The target is a NIPSNAP domain-containing protein from Mesorhizobium.

Target sequence: MIYELRHYVPIEGMKDKMRERFARDSLPLFRKTGIKLMDFWETPDTGEIWYVVEWPSEEAVKKGWEDFVQTPEWKEIAARTEQDGPLSTSRGIVLKRPDFVKSEWPMPLHVPDHQ

Starting antibody Fv, numbered sequentially along each chain: VH: EVQLVESGGGLVQPGGSLRLSCAASGFKFSSFEMNWVRQAPGKGLEWVGEIQPKVHSSTTHYAESVKGRFTISRDDSKNSLYLQMNSLKTEDTAVYYCARIHGPYLDLTSPERKDQPWGQGTTVTVSS VL: DIVMTQTPLSLSVTPGQPASISCKSSQSVKDDEGYDFLNWVLQKPGQSPQRLIYEASKRASGVPDRFSGSGSGTDFTLKISRVEAEDVGVYYCMQTLELVTFGQGTKLEIK

Modelled complex:
Amino acid sequence: MIYELRHYVPIEGMKDKMRERFARDSLPLFRKTGIKLMDFWETPDTGEIWYVVEWPSEEAVKKGWEDFVQTPEWKEIAARTEQDGPLSTSRGIVLKRPDFVKSEWPMPLHVPDHQ
Amino acid sequence: EVQLVESGGGLVQPGGSLRLSCAASGFKFSSFEMNWVRQAPGKGLEWVGEIQPKVHSSTTHYAESVKGRFTISRDDSKNSLYLQMNSLKTEDTAVYYCARIHGPYLDLTSPERKDQPWGQGTTVTVSS
Amino acid sequence: DIVMTQTPLSLSVTPGQPASISCKSSQSVKDDEGYDFLNWVLQKPGQSPQRLIYEASKRASGVPDRFSGSGSGTDFTLKISRVEAEDVGVYYCMQTLELVTFGQGTKLEIK
């Protein structure tokens, strides 16, 4: 199993929009599209977002995100939410569980369909 | 519609100064890094420099050929990009373009990664 | 600085025939997430530059599918499957990983 740690920094003035899009749109769509979200956090003071995705391989990371952005649902969400420009910068780091760590994530994060 | 419009070009003597402006519309200017690119008559495109958004402290970088002579600035309240050119040389004669060119950090899911608007250019002639 | 080297610098093509332009970078233009920050830009006569390809192989909005990009790391190719009269101009590869640098340009002409 491969894990991807993602870090999002909101662009000035976009913190609330970024946070709202994750809650209303991105997380439910991750579930519908089969992106296995393992955990999700925000930095208390800066509103930066961190989350972990599980992937079957390193090659699947790039392909998985390419497929996600091509969905009609994401195209609609991005067009609606980025009328005033992008909401964030982001980066991802690919990780593997080392042999000396025997624990596994118990389950992917539960994400409601729509609220 | 996204638009970039350069202005301020003209004829200037060697050693002189000139200030170019780029007026942006149709997007949230404050969110983007901006670039100046030039093209000397009959030559290829040459990057001049960049300025990052305020969230990245509006950091600037310059091509070696202009470092110390040119200064890029922005006024986000006016949606405007500027290029201050000092100690001009005949080699600085070119059409100057402003462009919104993205580096590696833009959100990989943003549709803005597909767009790269360019202005129409403004001509600077440095001649005696 | 990452140096971009294009070949050929000039290309004369019969309409309807394919064209291919090579671009080599002095360093990898792939970021630590595996994305190539290699772009192809066309400047038609008397016009501003316009981006055709981003991330080595993705077409920009409104670009016909006869244009395709390929390659990774340091070696990249732009192909036009069937050249049309409107395709004349100068083609530049451009890296955006570390600042911005352009290749020398490839002038495409119709025979």

All structures and binding effects here are inferred by computation, not observed in experiments.

## Variant 1: VL D32N

VL D32N is predicted to be tolerated, with no real gain, so the starting design remains the parent sequence. In CDR-L1, Asp32 forms a salt bridge with target Arg91, whereas the neutral Asn only grazes target Gly92, Ile93 and Val94. That charge pair therefore seems dispensable.

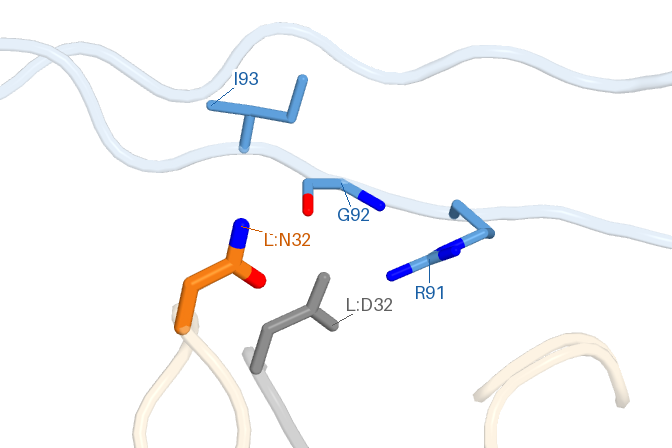
VL D32N, with the old side chain in gray, the new one in orange, and target Arg91, Gly92 and Ile93 in blue. In every panel, a dashed line is a polar contact in that particular model; the text follows the consensus of the predictions, so the two can differ.

## Variant 2: CDR-H1 and CDR-L1

With VH S31Y, VH F32I and VL Y35V, computed binding goes down. In the parent sequence, VH Ser31 touches target Ile11, VH Phe32 lies against target Gly85 and Pro86, and VL Tyr35 meets target Lys62. The variant cannot be placed reliably, so crowding at VH 31 and the loss of two aromatic contacts are only possible causes.

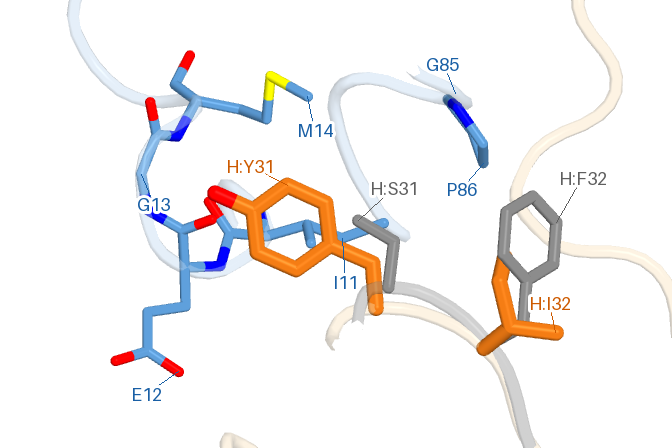
VH S31Y and F32I laid onto the parent pose, near target Ile11, Gly85 and Pro86.

## Variant 3: VH S110H

The single swap VH S110H is predicted to be damaging. Ser110, in CDR-H3, hydrogen-bonds to target Glu82, and the His variant yields no dependable complex. An imidazole ring may be too bulky for a spot that suits a small hydroxyl.

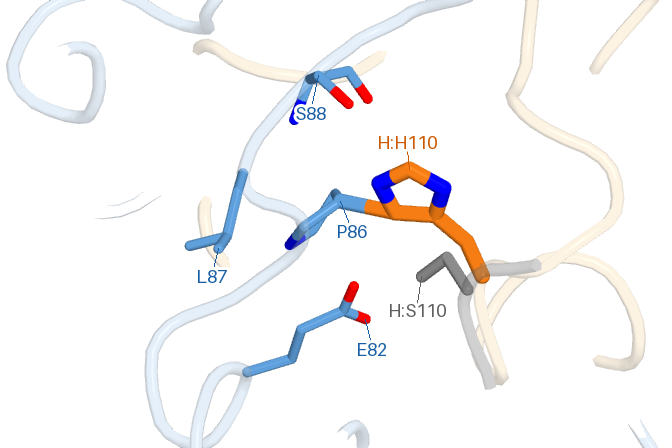
VH S110H beside target Glu82, Pro86, Leu87 and Ser88.

## Variant 4: VH 32 and CDR-L1

Combining VH F32M with VL D32Y, E33K and G34S lowers computed binding. The replaced acids, VL Asp32 and Glu33, pair with target Arg91 and Arg6 respectively. A Lys facing these arginines would plausibly be repelled, though the new arrangement is too uncertain to confirm that.

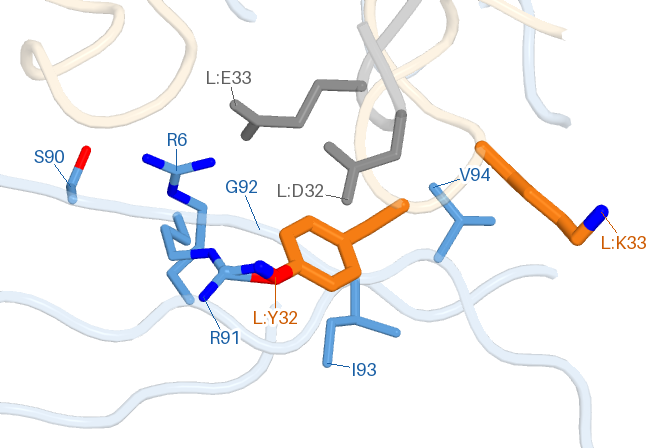
VL D32Y and E33K with target Arg6 and the stretch from Ser90 to Val94.

## Variant 5: CDR-H1, CDR-H3 and CDR-L1

VH S31Y and D107R, together with VL E33D and Y35D, are predicted to be damaging. VH Asp107 forms a salt bridge with target Arg21, so Arg here could turn attraction into repulsion. VL 35 also gives up the ring that rests on target Lys62. Without a trustworthy model of the complex, the causes stay unresolved.

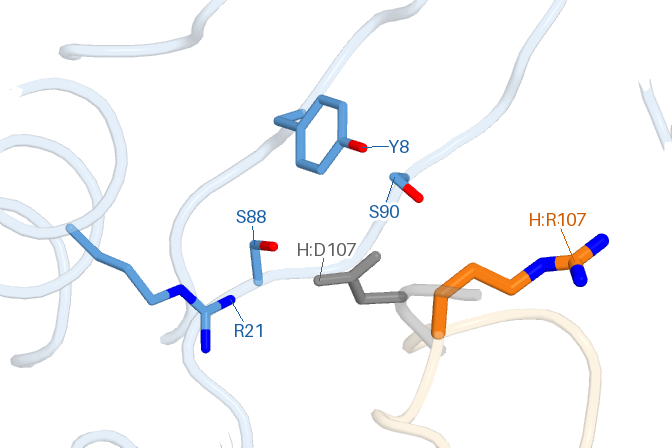
VH D107R superimposed on the parent pose, with target Tyr8, Arg21, Ser88 and Ser90.

## Variant 6: VL Y35F

VL Y35F sends computed binding up sharply, and this variant becomes the parent sequence. Phe sits against target Lys62 just as Tyr does, so the local contact does not explain the size of the gain. Perhaps the hydroxyl is costly to bury against this helix.

Elsewhere, VH Val55 now touches target Val9 and VH His56 hydrogen-bonds to target Thr89. The salt bridges from VH Asp107 to target Arg21 and from VL Asp32 to target Arg91 disappear, suggesting that the antibody settles a little differently.

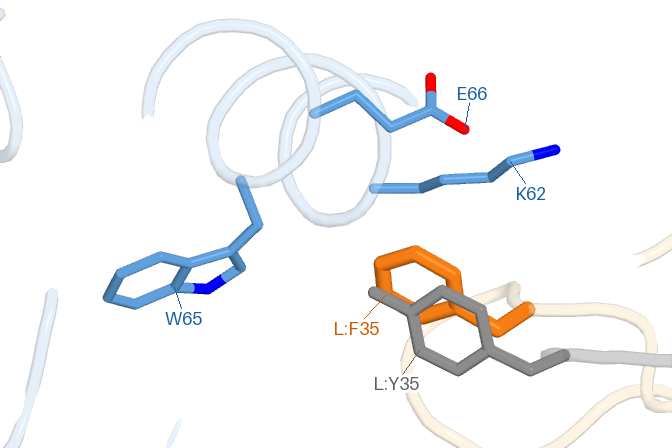
VL Y35F next to target Lys62, Trp65 and Glu66.

## Variant 7: VH L106M

Computed binding holds about level with VH L106M, and the parent sequence stays as it is. Leu106 rests on target Pro86, while Met only brushes target Ser90. This CDR-H3 side chain appears to contribute little.

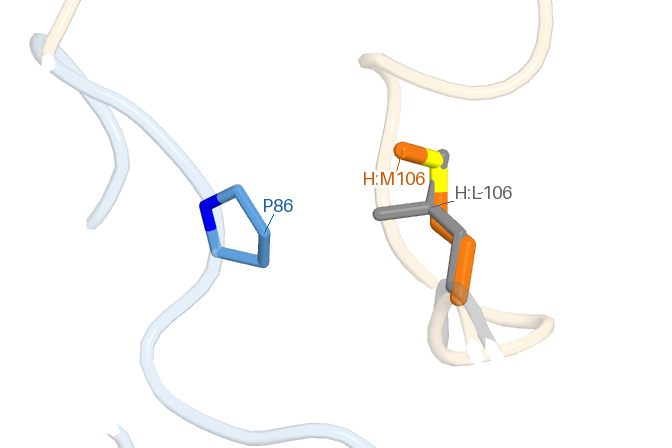
VH L106M with target Pro86.

## Variant 8: CDR-H3 with VL 33 and 35

The set of VH H102P, VH T109L, VL E33T and VL F35W is predicted to be severely damaging. VH Leu109 keeps the contacts of Thr, and VL Trp35 extends from target Lys62 onto Trp65 and Glu66. However, target Arg6 loses its salt bridges to both VL Glu33 and VH Asp107, a plausible cost. VH 102 makes no steady contact either way, although Pro could distort the loop.

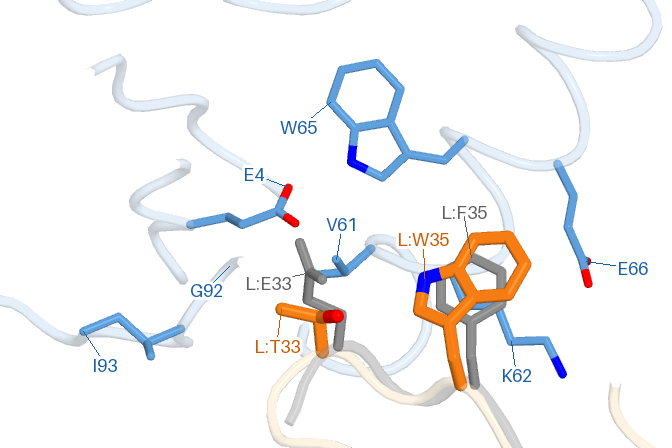
VL E33T and F35W among target Glu4, Lys62, Trp65, Glu66 and Gly92.

## Variant 9: CDR-H3 with VL 32

When VH Y105F and L108G join VL D32T, computed binding drops steeply. VH Phe105 retains the backbone hydrogen bond to target Ser90, and VL Thr32 bonds to the target backbone at Gly92 instead of Val94. The likeliest culprit, though not tested alone, is VH Gly108, which removes a Leu lying against target Arg6 and Trp65 and may loosen the loop. Neighboring VH Thr109 loses touch with that Trp too.

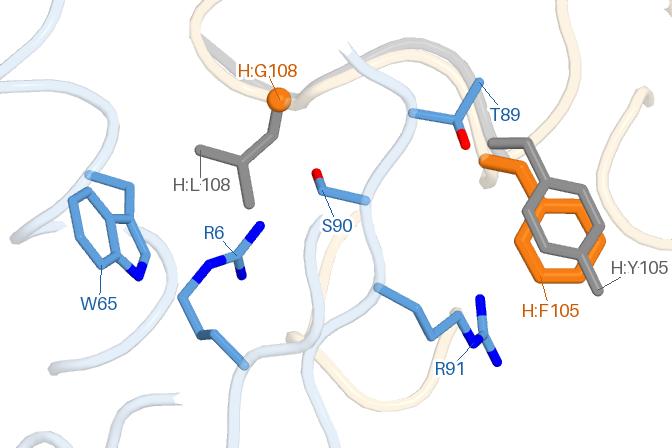
VH Y105F and L108G with target Arg6, Trp65, Ser90 and Arg91.

## Variant 10: VH 31 and 111 with CDR-L1

VH S31M and P111Y plus VL D32Y and F35E are predicted to be highly damaging. In the parent sequence, compact VH Pro111 sits on target Ala78 and VL Phe35 on target Lys62. Glu might seem a natural partner for that Lys, but it sacrifices the ring's nonpolar surface. No convincing binding mode emerges to show which swap matters.

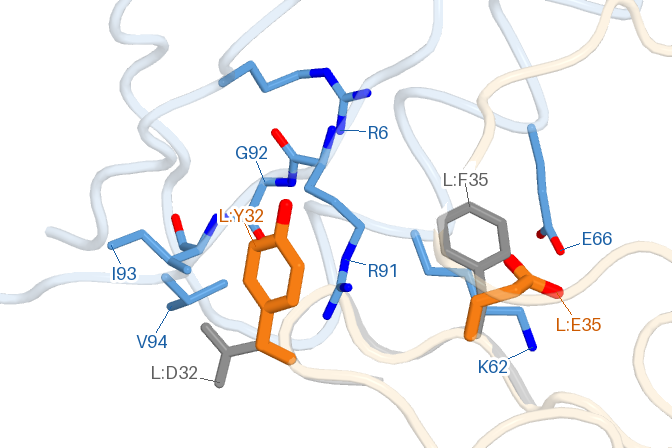
VL D32Y and F35E overlaid on the parent pose, near target Lys62, Ile93 and Val94.

## Variant 11: CDR-H2, CDR-H3 and CDR-L1

Together, VH P53L, Y105L and L106M and VL D32N are predicted to be advantageous, and all four enter the parent sequence. VH Leu53 reaches target Ile11, where Pro has no lasting contact. VH Leu105 keeps the backbone bond to target Ser90 and touches Thr89 as well as Arg91 on that strand. The other two swaps are each about neutral alone, which hints that the new leucines help, although neither is isolated.

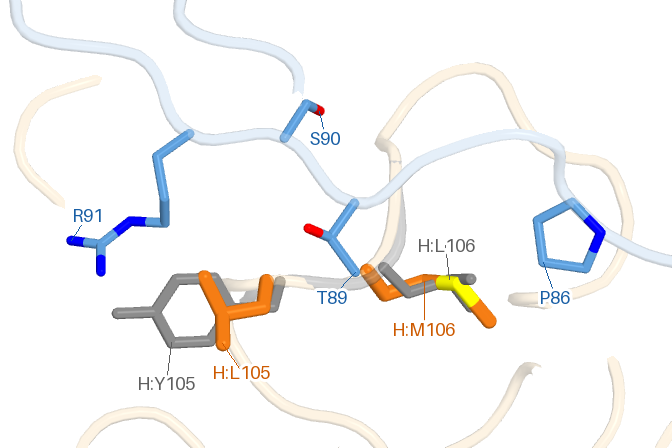
VH Y105L and L106M alongside target Pro86, Thr89, Ser90 and Arg91.

## Variant 12: CDR-H1, VH 112 and VL 33

With VH K28H, S31W and E112L and VL E33W, computed binding goes far down. VL Trp33 cannot reproduce the salt bridge from Glu to target Arg6, and VH Trp31 puts a large ring where Ser fits against target Ile11 and Pro86. Either could hurt, but the variant's position on the target is unresolved.

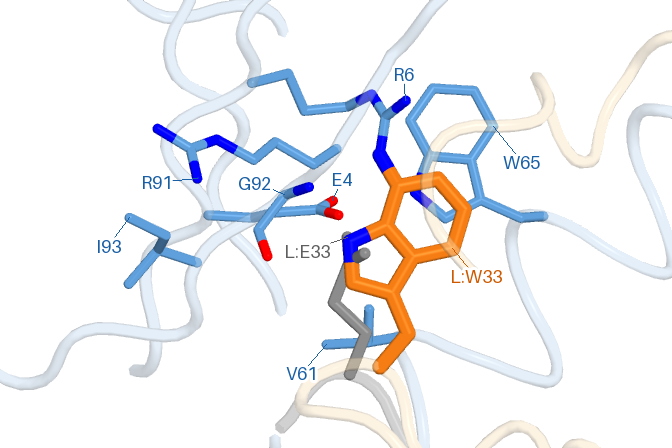
VL E33W with target Glu4, Arg6, Val61 and Gly92.

## Variant 13: VH 109 and 112 with VL 32

Computed binding goes up with VH T109M, VH E112A and VL N32S, and the parent sequence takes on all three. VH Met109 contacts the same target residues as Thr (Trp65, Phe68, Val69 and Trp74) and keeps the backbone hydrogen bond to Trp74. Its flexible nonpolar chain may fill this hydrophobic patch better.

VH Ala112 largely lets go of target Pro86 but removes an acid that starts out near target Glu82. VL Ser32 preserves the bond to the backbone of target Val94. The individual contributions cannot be separated.

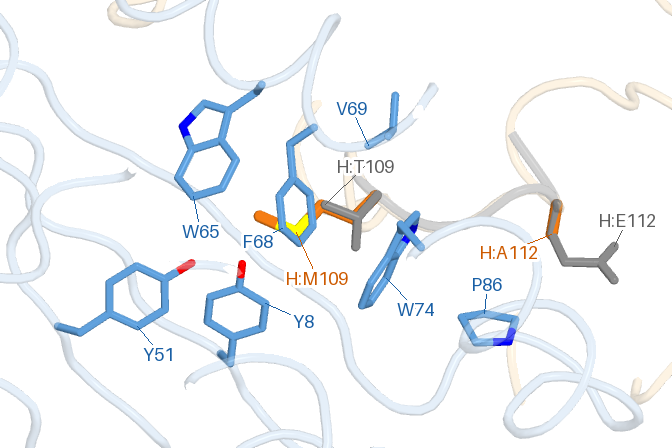
VH T109M and E112A with target Trp65, Phe68, Val69, Trp74 and Pro86.

## Variant 14: CDR-H2, CDR-H3 and VL 33

VH V55F, P104V and L105I with VL E33D are predicted to be strongly damaging. Much of the interface survives: VH Phe55 still meets target Val9 and Ile11, and VL Asp33 still pairs with target Arg6. Contact with target Arg91 passes from VH 105 to VH Val104. In CDR-H2, however, Lys54 loses its salt bridge to target Glu12 and His56 leaves target Val9. The larger Phe may displace that loop, but the contacts only partly explain the drop.

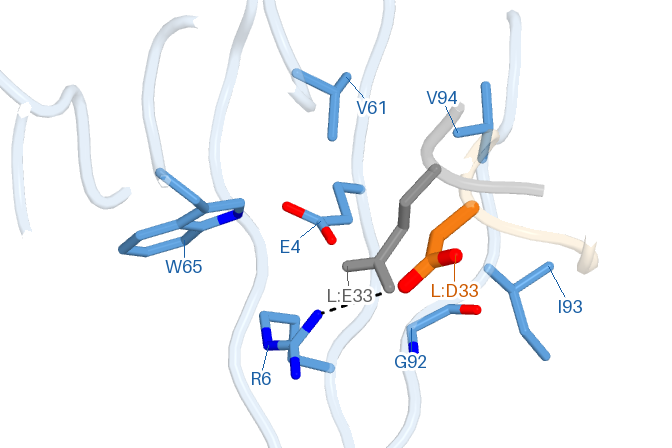
VL E33D near target Glu4, Arg6, Val61 and Gly92.

## What the predictions favor

Variant 13 is the best overall, with computed binding far above the start. It carries VH P53L, Y105L, L106M, T109M and E112A, plus VL D32S and Y35F.

Final sequence: VH: EVQLVESGGGLVQPGGSLRLSCAASGFKFSSFEMNWVRQAPGKGLEWVGEIQLKVHSSTTHYAESVKGRFTISRDDSKNSLYLQMNSLKTEDTAVYYCARIHGPLMDLMSPARKDQPWGQGTTVTVSS VL: DIVMTQTPLSLSVTPGQPASISCKSSQSVKDSEGFDFLNWVLQKPGQSPQRLIYEASKRASGVPDRFSGSGSGTDFTLKISRVEAEDVGVYYCMQTLELVTFGQGTKLEIK

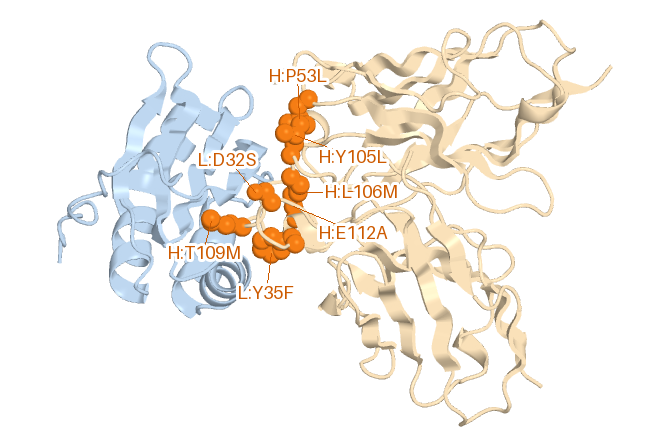
The whole final complex, with the target in pale blue, the binder in pale orange and side chains that differ from the start as orange spheres.

The predictions favor a CDR-H3 that brings nonpolar side chains to the target's helical patch: VH Leu108 against Trp65, and VH Met109 among Trp65, Phe68, Val69 and Trp74. A small hydroxyl at VH 110 bonds to target Glu82, and the backbone of VH 105 pairs with target Ser90. In CDR-H2, aliphatic Leu53 and Val55 cover target Ile11 and Val9, while VH Lys54 and His56 supply polar partners for target Glu12 and Thr89.

On VL, Phe rather than Tyr at 35 is the clearest single preference, and position 32 accepts small polar residues. VL Glu33, facing target Arg6, looks worth keeping, since computed binding falls in every variant that replaces it, though always alongside other swaps.

His at VH 110 is disfavored on its own. With less certainty, because the evidence comes from combined swaps, the predictions also argue against bulk at VH 31, Gly at VH 108, acids at VL 35, and positive charge at VH 107 or VL 33.